The target was a beta-ketoacyl synthase N-terminal domain-containing protein from Kribbella.

Target sequence: MKTLAEGRWDGGEPPGVPGFVGSAFNPMVVAAAERCLNQVETEALTGIVLVGDGDRVSAEHVEQAVAEGKRIGPLYFFQSVPNSIAGWIAAKWELRGPVVCVTEGGLEEAALLLDDGDAERVLIVEVDADHAFARMVSGDPV

Starting minibinder sequence: MSLEEEVRKMVESGNYEALEELIEKAQKANRKYKVVEIDPEKEIAALKQIRDDEEQDIAIRQIVNYIRSLLGRRQR

The two are predicted to dock like this:
């Protein structure tokens, strides 16, 4: 497995992403991903592996509204699902490979996608409350 | 017709049964890859609560992004 590029978001307020509100999680994923993607030519058969515990701010907003018997803001419900930001990235950069969302083991999942031939490259984005780190990987050269 | 145009037509015509079926089909097609799945009935109930055109447009695009994430180019 070979690293082709890396991108980081090391705290602070990331640029907003249309349709994602009230939480920095999804904007941090995009900020790191963009910095990584800008260093390589687009490969359509690129998979995405998201690693982390998801958008806890949006999920807690939803959980609190349920506990209080209040209406859930519809955008918070949709944006709390990690596939949504992966799909947004895939649409923007025309990435057509598979999407995997896990809490750990991003390199292992990327290796499976590459070894199975399901992806030519994998964008791995690791994210927590304050930081995001993106890495573009491919299989070893022959 | 693009996936976005198809979903938008379903929402704009109130054909939520077709949208629910589309989401369920996409989730079933993705048997190999680990993802967080939604409950389509709950997602559609939330979509129906939206009154603002801009919020509806955003929600449609997020649903499309979710479905796209499940369908990727996994077949040969």
């Amino acid at each position: 497995m070979k690293t082709l590029a890396e991108g980081r978001w090391d705290g602070g307020e990331p640029p907003g992403v249309p349709g994602f509100v009230g939480s920095a999680f999804n904007p941090m994923v995009v900020a790191a991903a963009e910095r990584c993607l800008n260093q390589v030519e687009t490969e359509a058969l690129t998979g995405i592996v998201l690693v982390g515990d998801g958008d806890r701010v949006s999920a807690e907003h939803v959980e609190q509204a349920v506990a209080e018997g209040k209406r859930i803001g519809p955008l918070y419900f949709f944006q709390s699902v990690p596939n949504s930001i992966a799909g947004w990235i895939a649409a923007k950069w025309e990435l057509r490979g598979p999407v995997v969302c896990v809490t750990e083991g991003g390199l292992e999942e990327a290796a499976l996608l590459l070894d199975d031939g399901d992806a030519e490259r994998v964008l791995i984005v690791e994210v927590d409350a304050d930081h995001a780190f993106a890495r573009m990987v491919s299989g070893d050269p022959v | 017709m693009s996936l976005e145009e198809e979903v938008r037509k379903m929402v704009e015509s109130g054909n939520y049964e077709a949208l629910e079926e589309l989401i369920e089909k996409a989730q079933k097609a993705n048997r190999k890859y680990k993802v967080v799945e939604i409950d389509p009935e709950k997602e559609i109930a939330a979509l129906k609560q939206i009154r603002d055109d801009e919020e509806q447009d955003i929600a449609i695009r997020q649903i499309v992004n979710y479905i796209r994430s499940l369908l990727g180019r996994r077949q040969r």

All structures and binding changes here were predicted by a computational model, and none was measured.

The first mutant was p.Lys32Met/p.Ala59Met. The binder's loop residue Lys32 had formed salt bridges with target Asp116 and Asp118, and Ala59, in its fourth helix, had rested against target Phe78. The result was a predicted loss. The mutant could not be placed reliably, and removing the charge or crowding Phe78 may have been responsible.

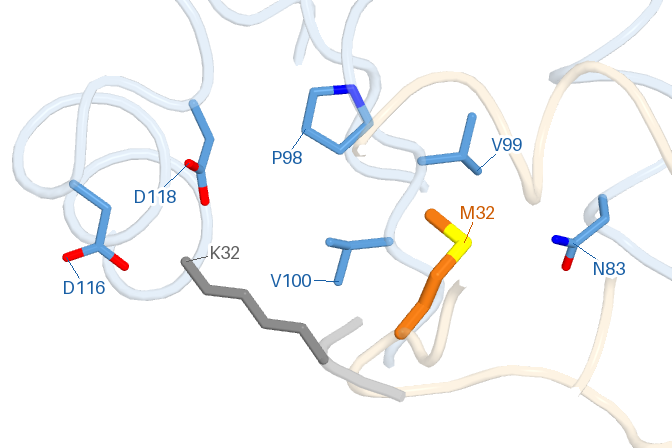
Substitution p.Lys32Met overlaid on the earlier pose near target Asp116 and Asp118, with the old side chain gray, the new one orange and target residues blue. Only one of the repeated predictions is pictured each time, with dashes for its possible hydrogen bonds; only those that persist from model to model count as bonds in the text.

In p.Lys32Tyr/p.Arg74Val, the same salt-bridging lysine was replaced along with a loop arginine that had no stable contact. This gave a predicted loss and an uncertain pose. Losing the lysine's charge was a plausible cause, though the pair could not be separated.

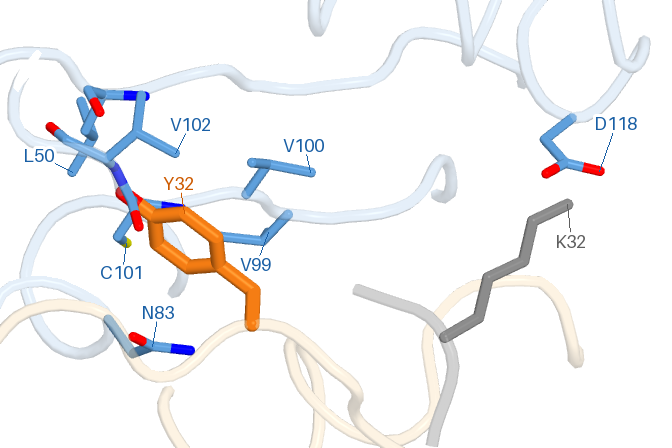
Substitution p.Lys32Tyr overlaid on the earlier pose near target Val100 and Asp118.

Next came p.Gln62Ile/p.Gly72Trp. Gln62, in the fourth helix, had hydrogen-bonded to the backbone of target Gly19 and packed against Phe20 and Phe78, while the loop residue Gly72 had grazed target Arg96 and Gly97. A predicted loss followed, with no dependable pose. Isoleucine could not supply that hydrogen bond, and tryptophan may have been too bulky.

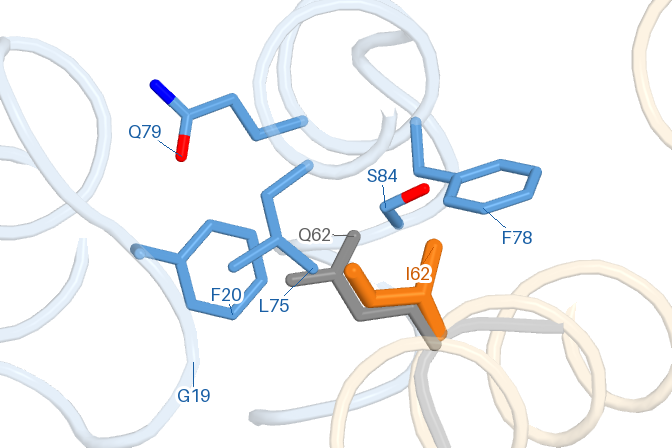
Substitution p.Gln62Ile overlaid on the earlier pose near target Gly19, Phe20 and Phe78.

Mutant p.Val35Phe/p.Ile58Leu changed a loop valine lying against target Asn83 and a fourth-helix isoleucine lying against target Gly19 and Leu75. It brought a predicted gain and became the working design. Phe35 only brushed target Asn83 and Cys101, and Leu58 kept the old partners. Leucine generally suits helices better, but the contacts did not explain the gain or show which substitution supplied it.

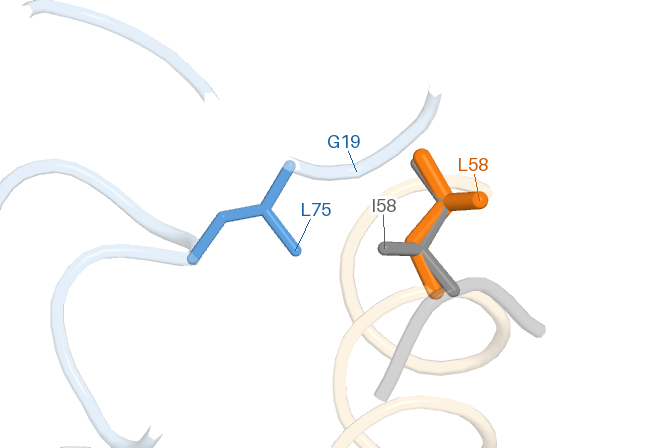
Substitution p.Ile58Leu beside target Gly19 and Leu75.

In p.Tyr33Arg/p.Leu58Phe, the loop tyrosine had covered target Pro98, Val100 and Leu113 and hydrogen-bonded to Asp118, while Leu58 had met target Gly19 and Leu75. The predicted loss was large, and the pose was unreliable. Arginine may have suited the nonpolar patch poorly, or phenylalanine may have overfilled its site.

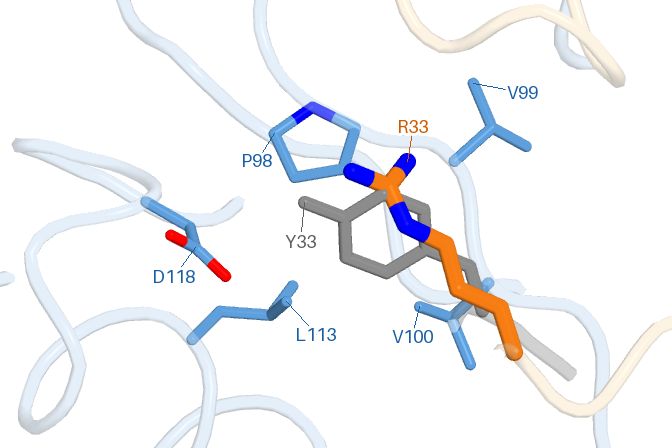
Substitution p.Tyr33Arg overlaid on the earlier pose near target Pro98, Val100, Leu113 and Asp118.

The substitution p.Arg76Tyr altered the binder's C-terminal residue, which had no lasting contact with the target. Predicted binding was essentially unchanged. Tyrosine found no steady partner either, and the substitution was not kept.

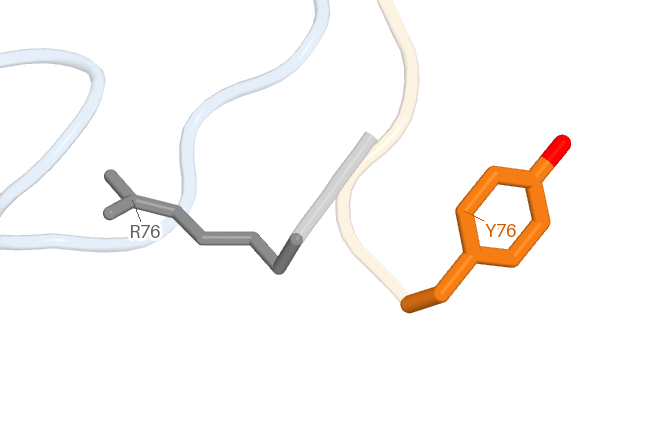
Substitution p.Arg76Tyr, with the old binder overlaid on the new pose and no target residue close enough to draw.

With p.Glu55Gln, a fourth-helix residue that packed against target Pro74 gave up its charge. The prediction hardly moved, so Glu55 stayed. Glutamine just skimmed target Pro74 and Leu75, suggesting that the charge contributed little in this design.

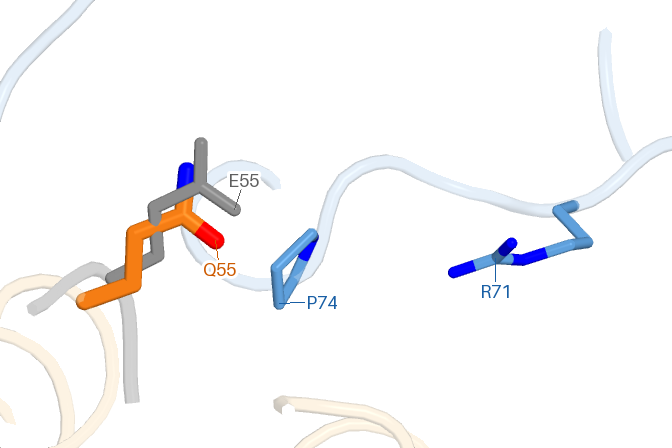
Substitution p.Glu55Gln beside target Arg71 and Pro74.

Mutant p.Ala46Arg lengthened a third-helix residue that had lightly touched target Phe77. It produced a predicted loss. Arginine reached target Ile72, while binder Leu58 lost contact with target Gly19. A long, charged side chain in these nonpolar surroundings may have shifted the helices.

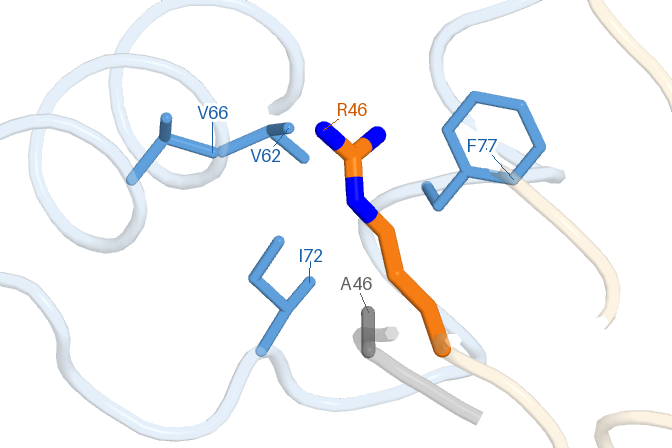
Substitution p.Ala46Arg among target Val66, Ile72 and Phe77.

The pair p.Tyr33Pro/p.Arg74Asn replaced the tyrosine on target Pro98, Val100, Leu113 and Asp118, together with the arginine that lacked a steady partner. A large predicted loss resulted, and no trustworthy pose emerged. Given its contacts, the tyrosine was the likelier cause.

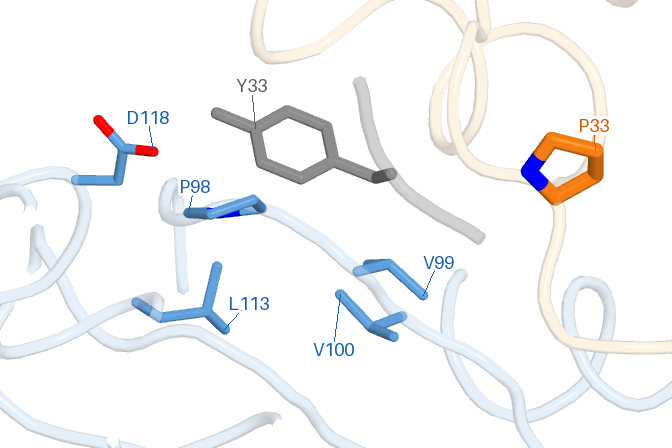
Substitution p.Tyr33Pro overlaid on the earlier pose near target Pro98, Val100, Leu113 and Asp118.

Then p.Lys32Tyr was tried alone, where the working design's lysine formed a salt bridge with target Asp118. The predicted loss was large. Although the pose was too uncertain to interpret, every mutant lacking this lysine had fared worse, consistent with a need for positive charge beside the target's aspartates.

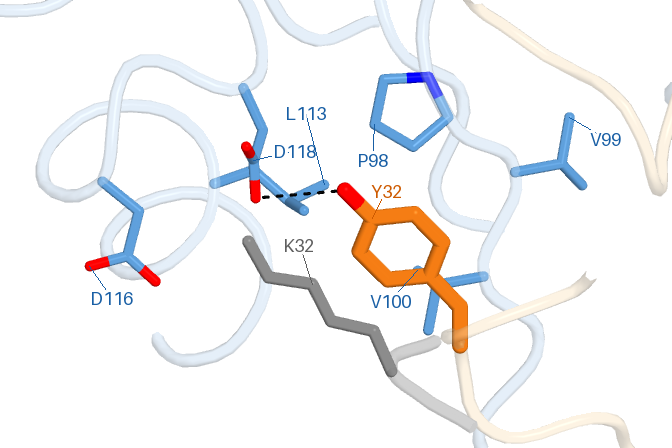
Substitution p.Lys32Tyr near target Asp116 and Asp118.

In p.Val36Phe, the binder's loop valine had packed against target Val81 and Pro82. This mutant showed a predicted gain and was carried forward. Phenylalanine kept those partners, reached target Cys101 and Val102, and made a backbone hydrogen bond to Asn83. The ring probably filled nonpolar space that valine had left open.

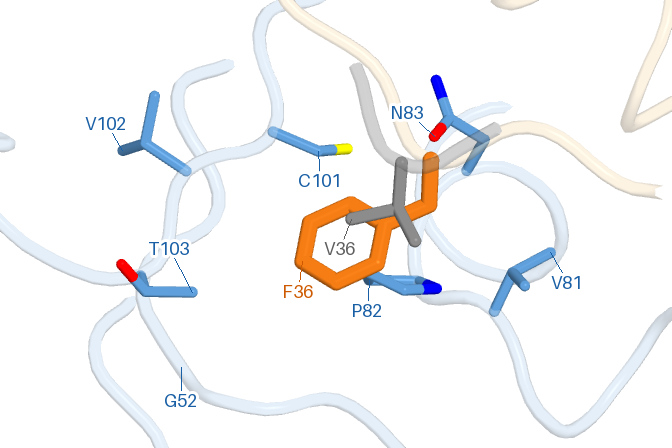
Substitution p.Val36Phe among target Val81, Pro82, Asn83, Cys101 and Val102.

Mutant p.Asn65Phe changed a fourth-helix residue lying against target Gly87 and Trp88. A predicted gain made it the new working design. Phe65 extended the contact to target Ala91, and this nonpolar helix face probably suited a ring better than an amide. Elsewhere, binder Phe36 reached target Asp53, and binder Glu55 formed a salt bridge with target Arg71.

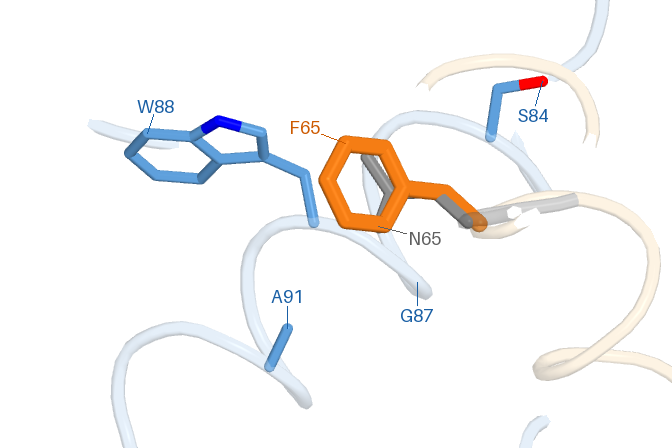
Substitution p.Asn65Phe beside target Gly87, Trp88 and Ala91.

The substitution p.Ile50Ala shortened a loop residue that sat on target Pro74. It caused a large predicted loss. Alanine only grazed target Arg71, binder Ala46 also left Pro74, and binder Phe36 lost its hydrogen bond to target Asn83. Isoleucine's bulk seemed to steady the binder well beyond its own site.

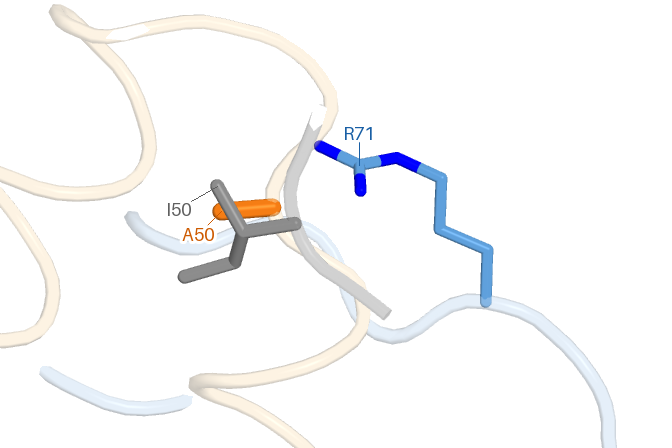
Substitution p.Ile50Ala near target Arg71, with the old binder overlaid on the new pose.

Mutant p.Lys34Asn replaced a loop lysine that had hydrogen-bonded backbone to backbone with target Cys101, packed against Val102 and Glu109, and formed a salt bridge with Glu109. The model predicted a large loss. Asparagine made only glancing contact with target Val99, Val100 and Cys101. Lysine's length and charge had probably held the loop against this strand.

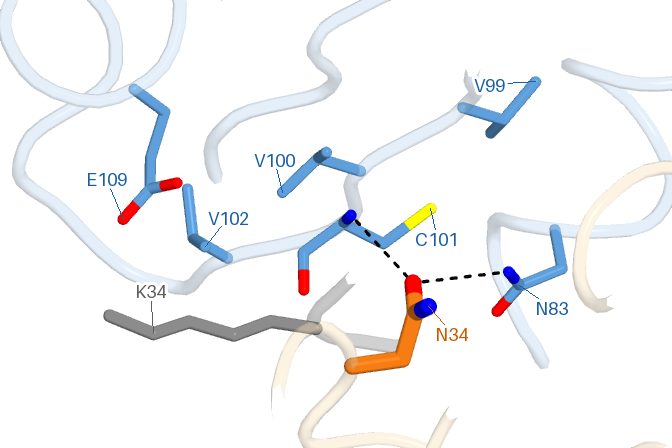
Substitution p.Lys34Asn near target Cys101, Val102 and Glu109.

In p.Ser69Ala, the fourth-helix serine had hydrogen-bonded to target Asn83 and packed against Asn83 and Val99. Here the predicted loss was large. Alanine preserved the packing but lacked the hydroxyl, which pointed to the hydrogen bond as the valuable part.

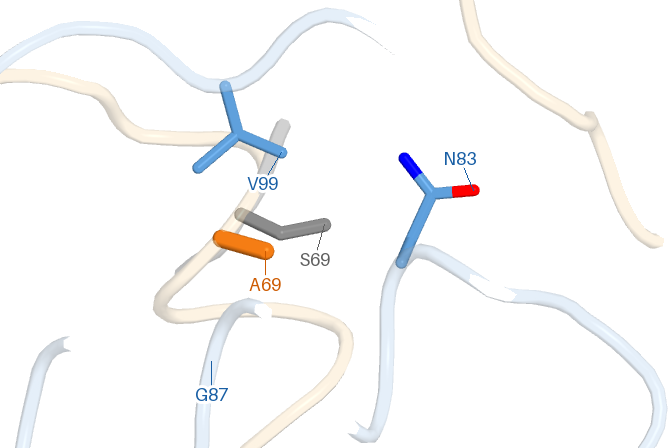
Substitution p.Ser69Ala beside target Asn83 and Val99.

Mutant p.Phe35Glu altered the loop residue that had merely brushed target Asn83 and Cys101. It led to a large predicted loss. Glutamate made faint contact with target Val102 and Thr103, while binder Lys32 lost its salt bridge to target Asp118 and binder Tyr33 left target Pro98 and Leu113. Position 35 may therefore have mattered by positioning its neighbors.

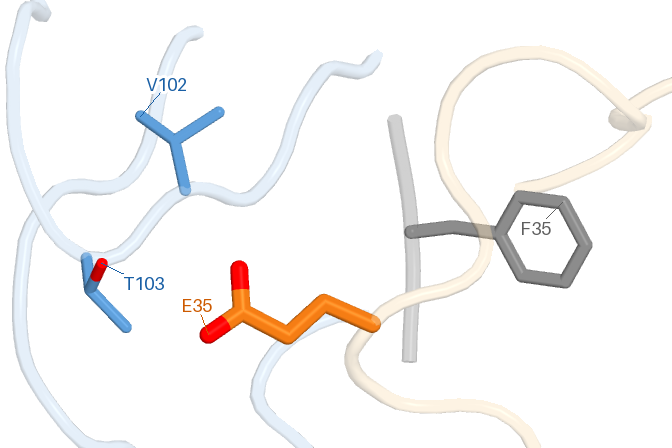
Substitution p.Phe35Glu near target Val102 and Thr103, with the old binder overlaid on the new pose.

With p.Glu43Ala, a third-helix glutamate lying against target Phe77 and Phe78 was trimmed. The outcome was a predicted gain, and the substitution joined the working design. Alanine kept both partners, binder Leu47 reached Phe78 as binder Tyr66 left it, and binder Gln62 exchanged a backbone hydrogen bond partner, target Leu75, for Gln79. Removing a charge from this aromatic surface probably made it cheaper to bury.

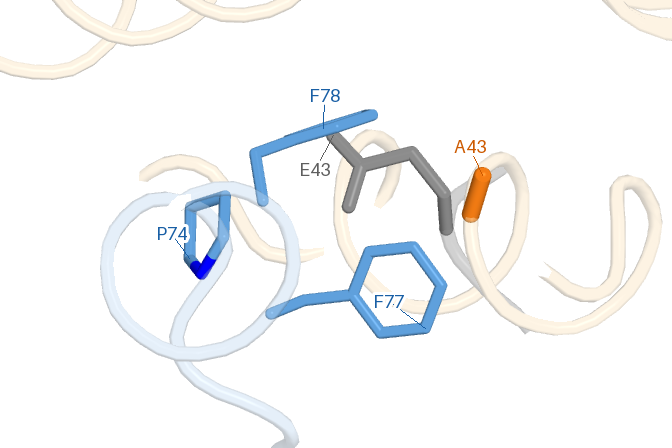
Substitution p.Glu43Ala beside target Phe77 and Phe78.

Mutant p.Arg73Ala shortened a loop residue that packed against target Arg96. There was no appreciable predicted change, and Arg73 was retained. Alanine still touched Arg96 and made a backbone-to-backbone hydrogen bond with it, so the long side chain appeared dispensable.

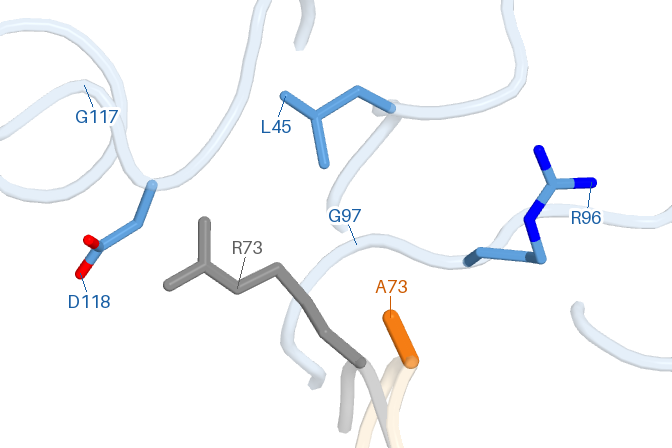
Substitution p.Arg73Ala near target Arg96 and Asp118.

On its own, p.Tyr33Pro replaced the tyrosine that covered target Pro98, Val100 and Leu113 and hydrogen-bonded to Asp118. A large predicted loss followed. Proline scarcely reached target Cys101, binder Lys32 lost its salt bridges, and binder Lys34 lost its backbone bond to Cys101. Both the missing ring and proline's constrained backbone could have dislodged the loop.

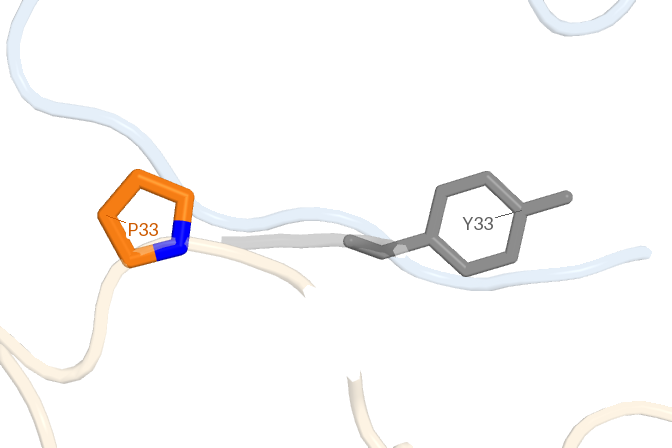
Substitution p.Tyr33Pro, with the old binder overlaid on the new pose and no target residue close enough to draw.

The best design carried p.Val35Phe/p.Val36Phe/p.Glu43Ala/p.Ile58Leu/p.Asn65Phe. It showed a large predicted gain over the start, with a confidently modelled interface.

Final sequence: MSLEEEVRKMVESGNYEALEELIEKAQKANRKYKFFEIDPEKAIAALKQIRDDEEQDLAIRQIVFYIRSLLGRRQR

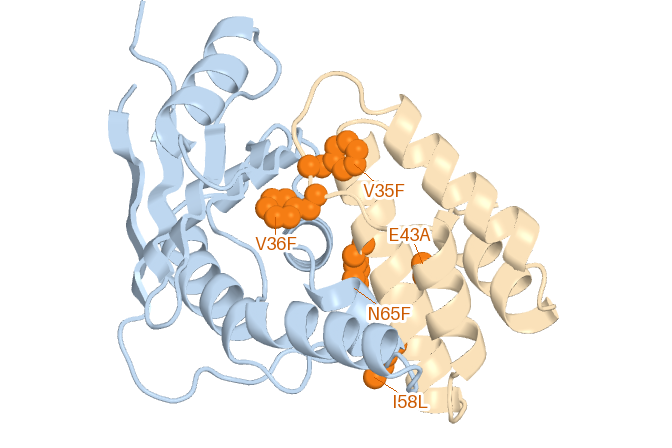
The final complex, with the target pale blue, the binder pale orange and the side chains that differ from the start as orange spheres.

The predictions favored a binder loop held along the target strand around Cys101. That meant lysines at 32 and 34 for target Asp116, Asp118 and Glu109, tyrosine at 33 over Pro98, Val100 and Leu113, and phenylalanine at 36 against Val81, Pro82 and Val102. Phenylalanine at 35 and leucine at 58 were favored as a pair, with neither credited separately.

Elsewhere, the predictions favored nonpolar side chains of fitting size: alanine at 43 and 46 by target Phe77, isoleucine at 50 on Pro74, and phenylalanine at 65 by Trp88. The serine hydroxyl at 69 was favored for target Asn83, while the case for Gln62 rested only on its contacts and a double mutant. The substitutions tried at 55, 73 and 76 made little difference. What the predictions argued against was removing either loop lysine, placing proline at 33, shrinking Ile50, losing the hydroxyl at 69, or putting charged side chains at 35, 43 or 46.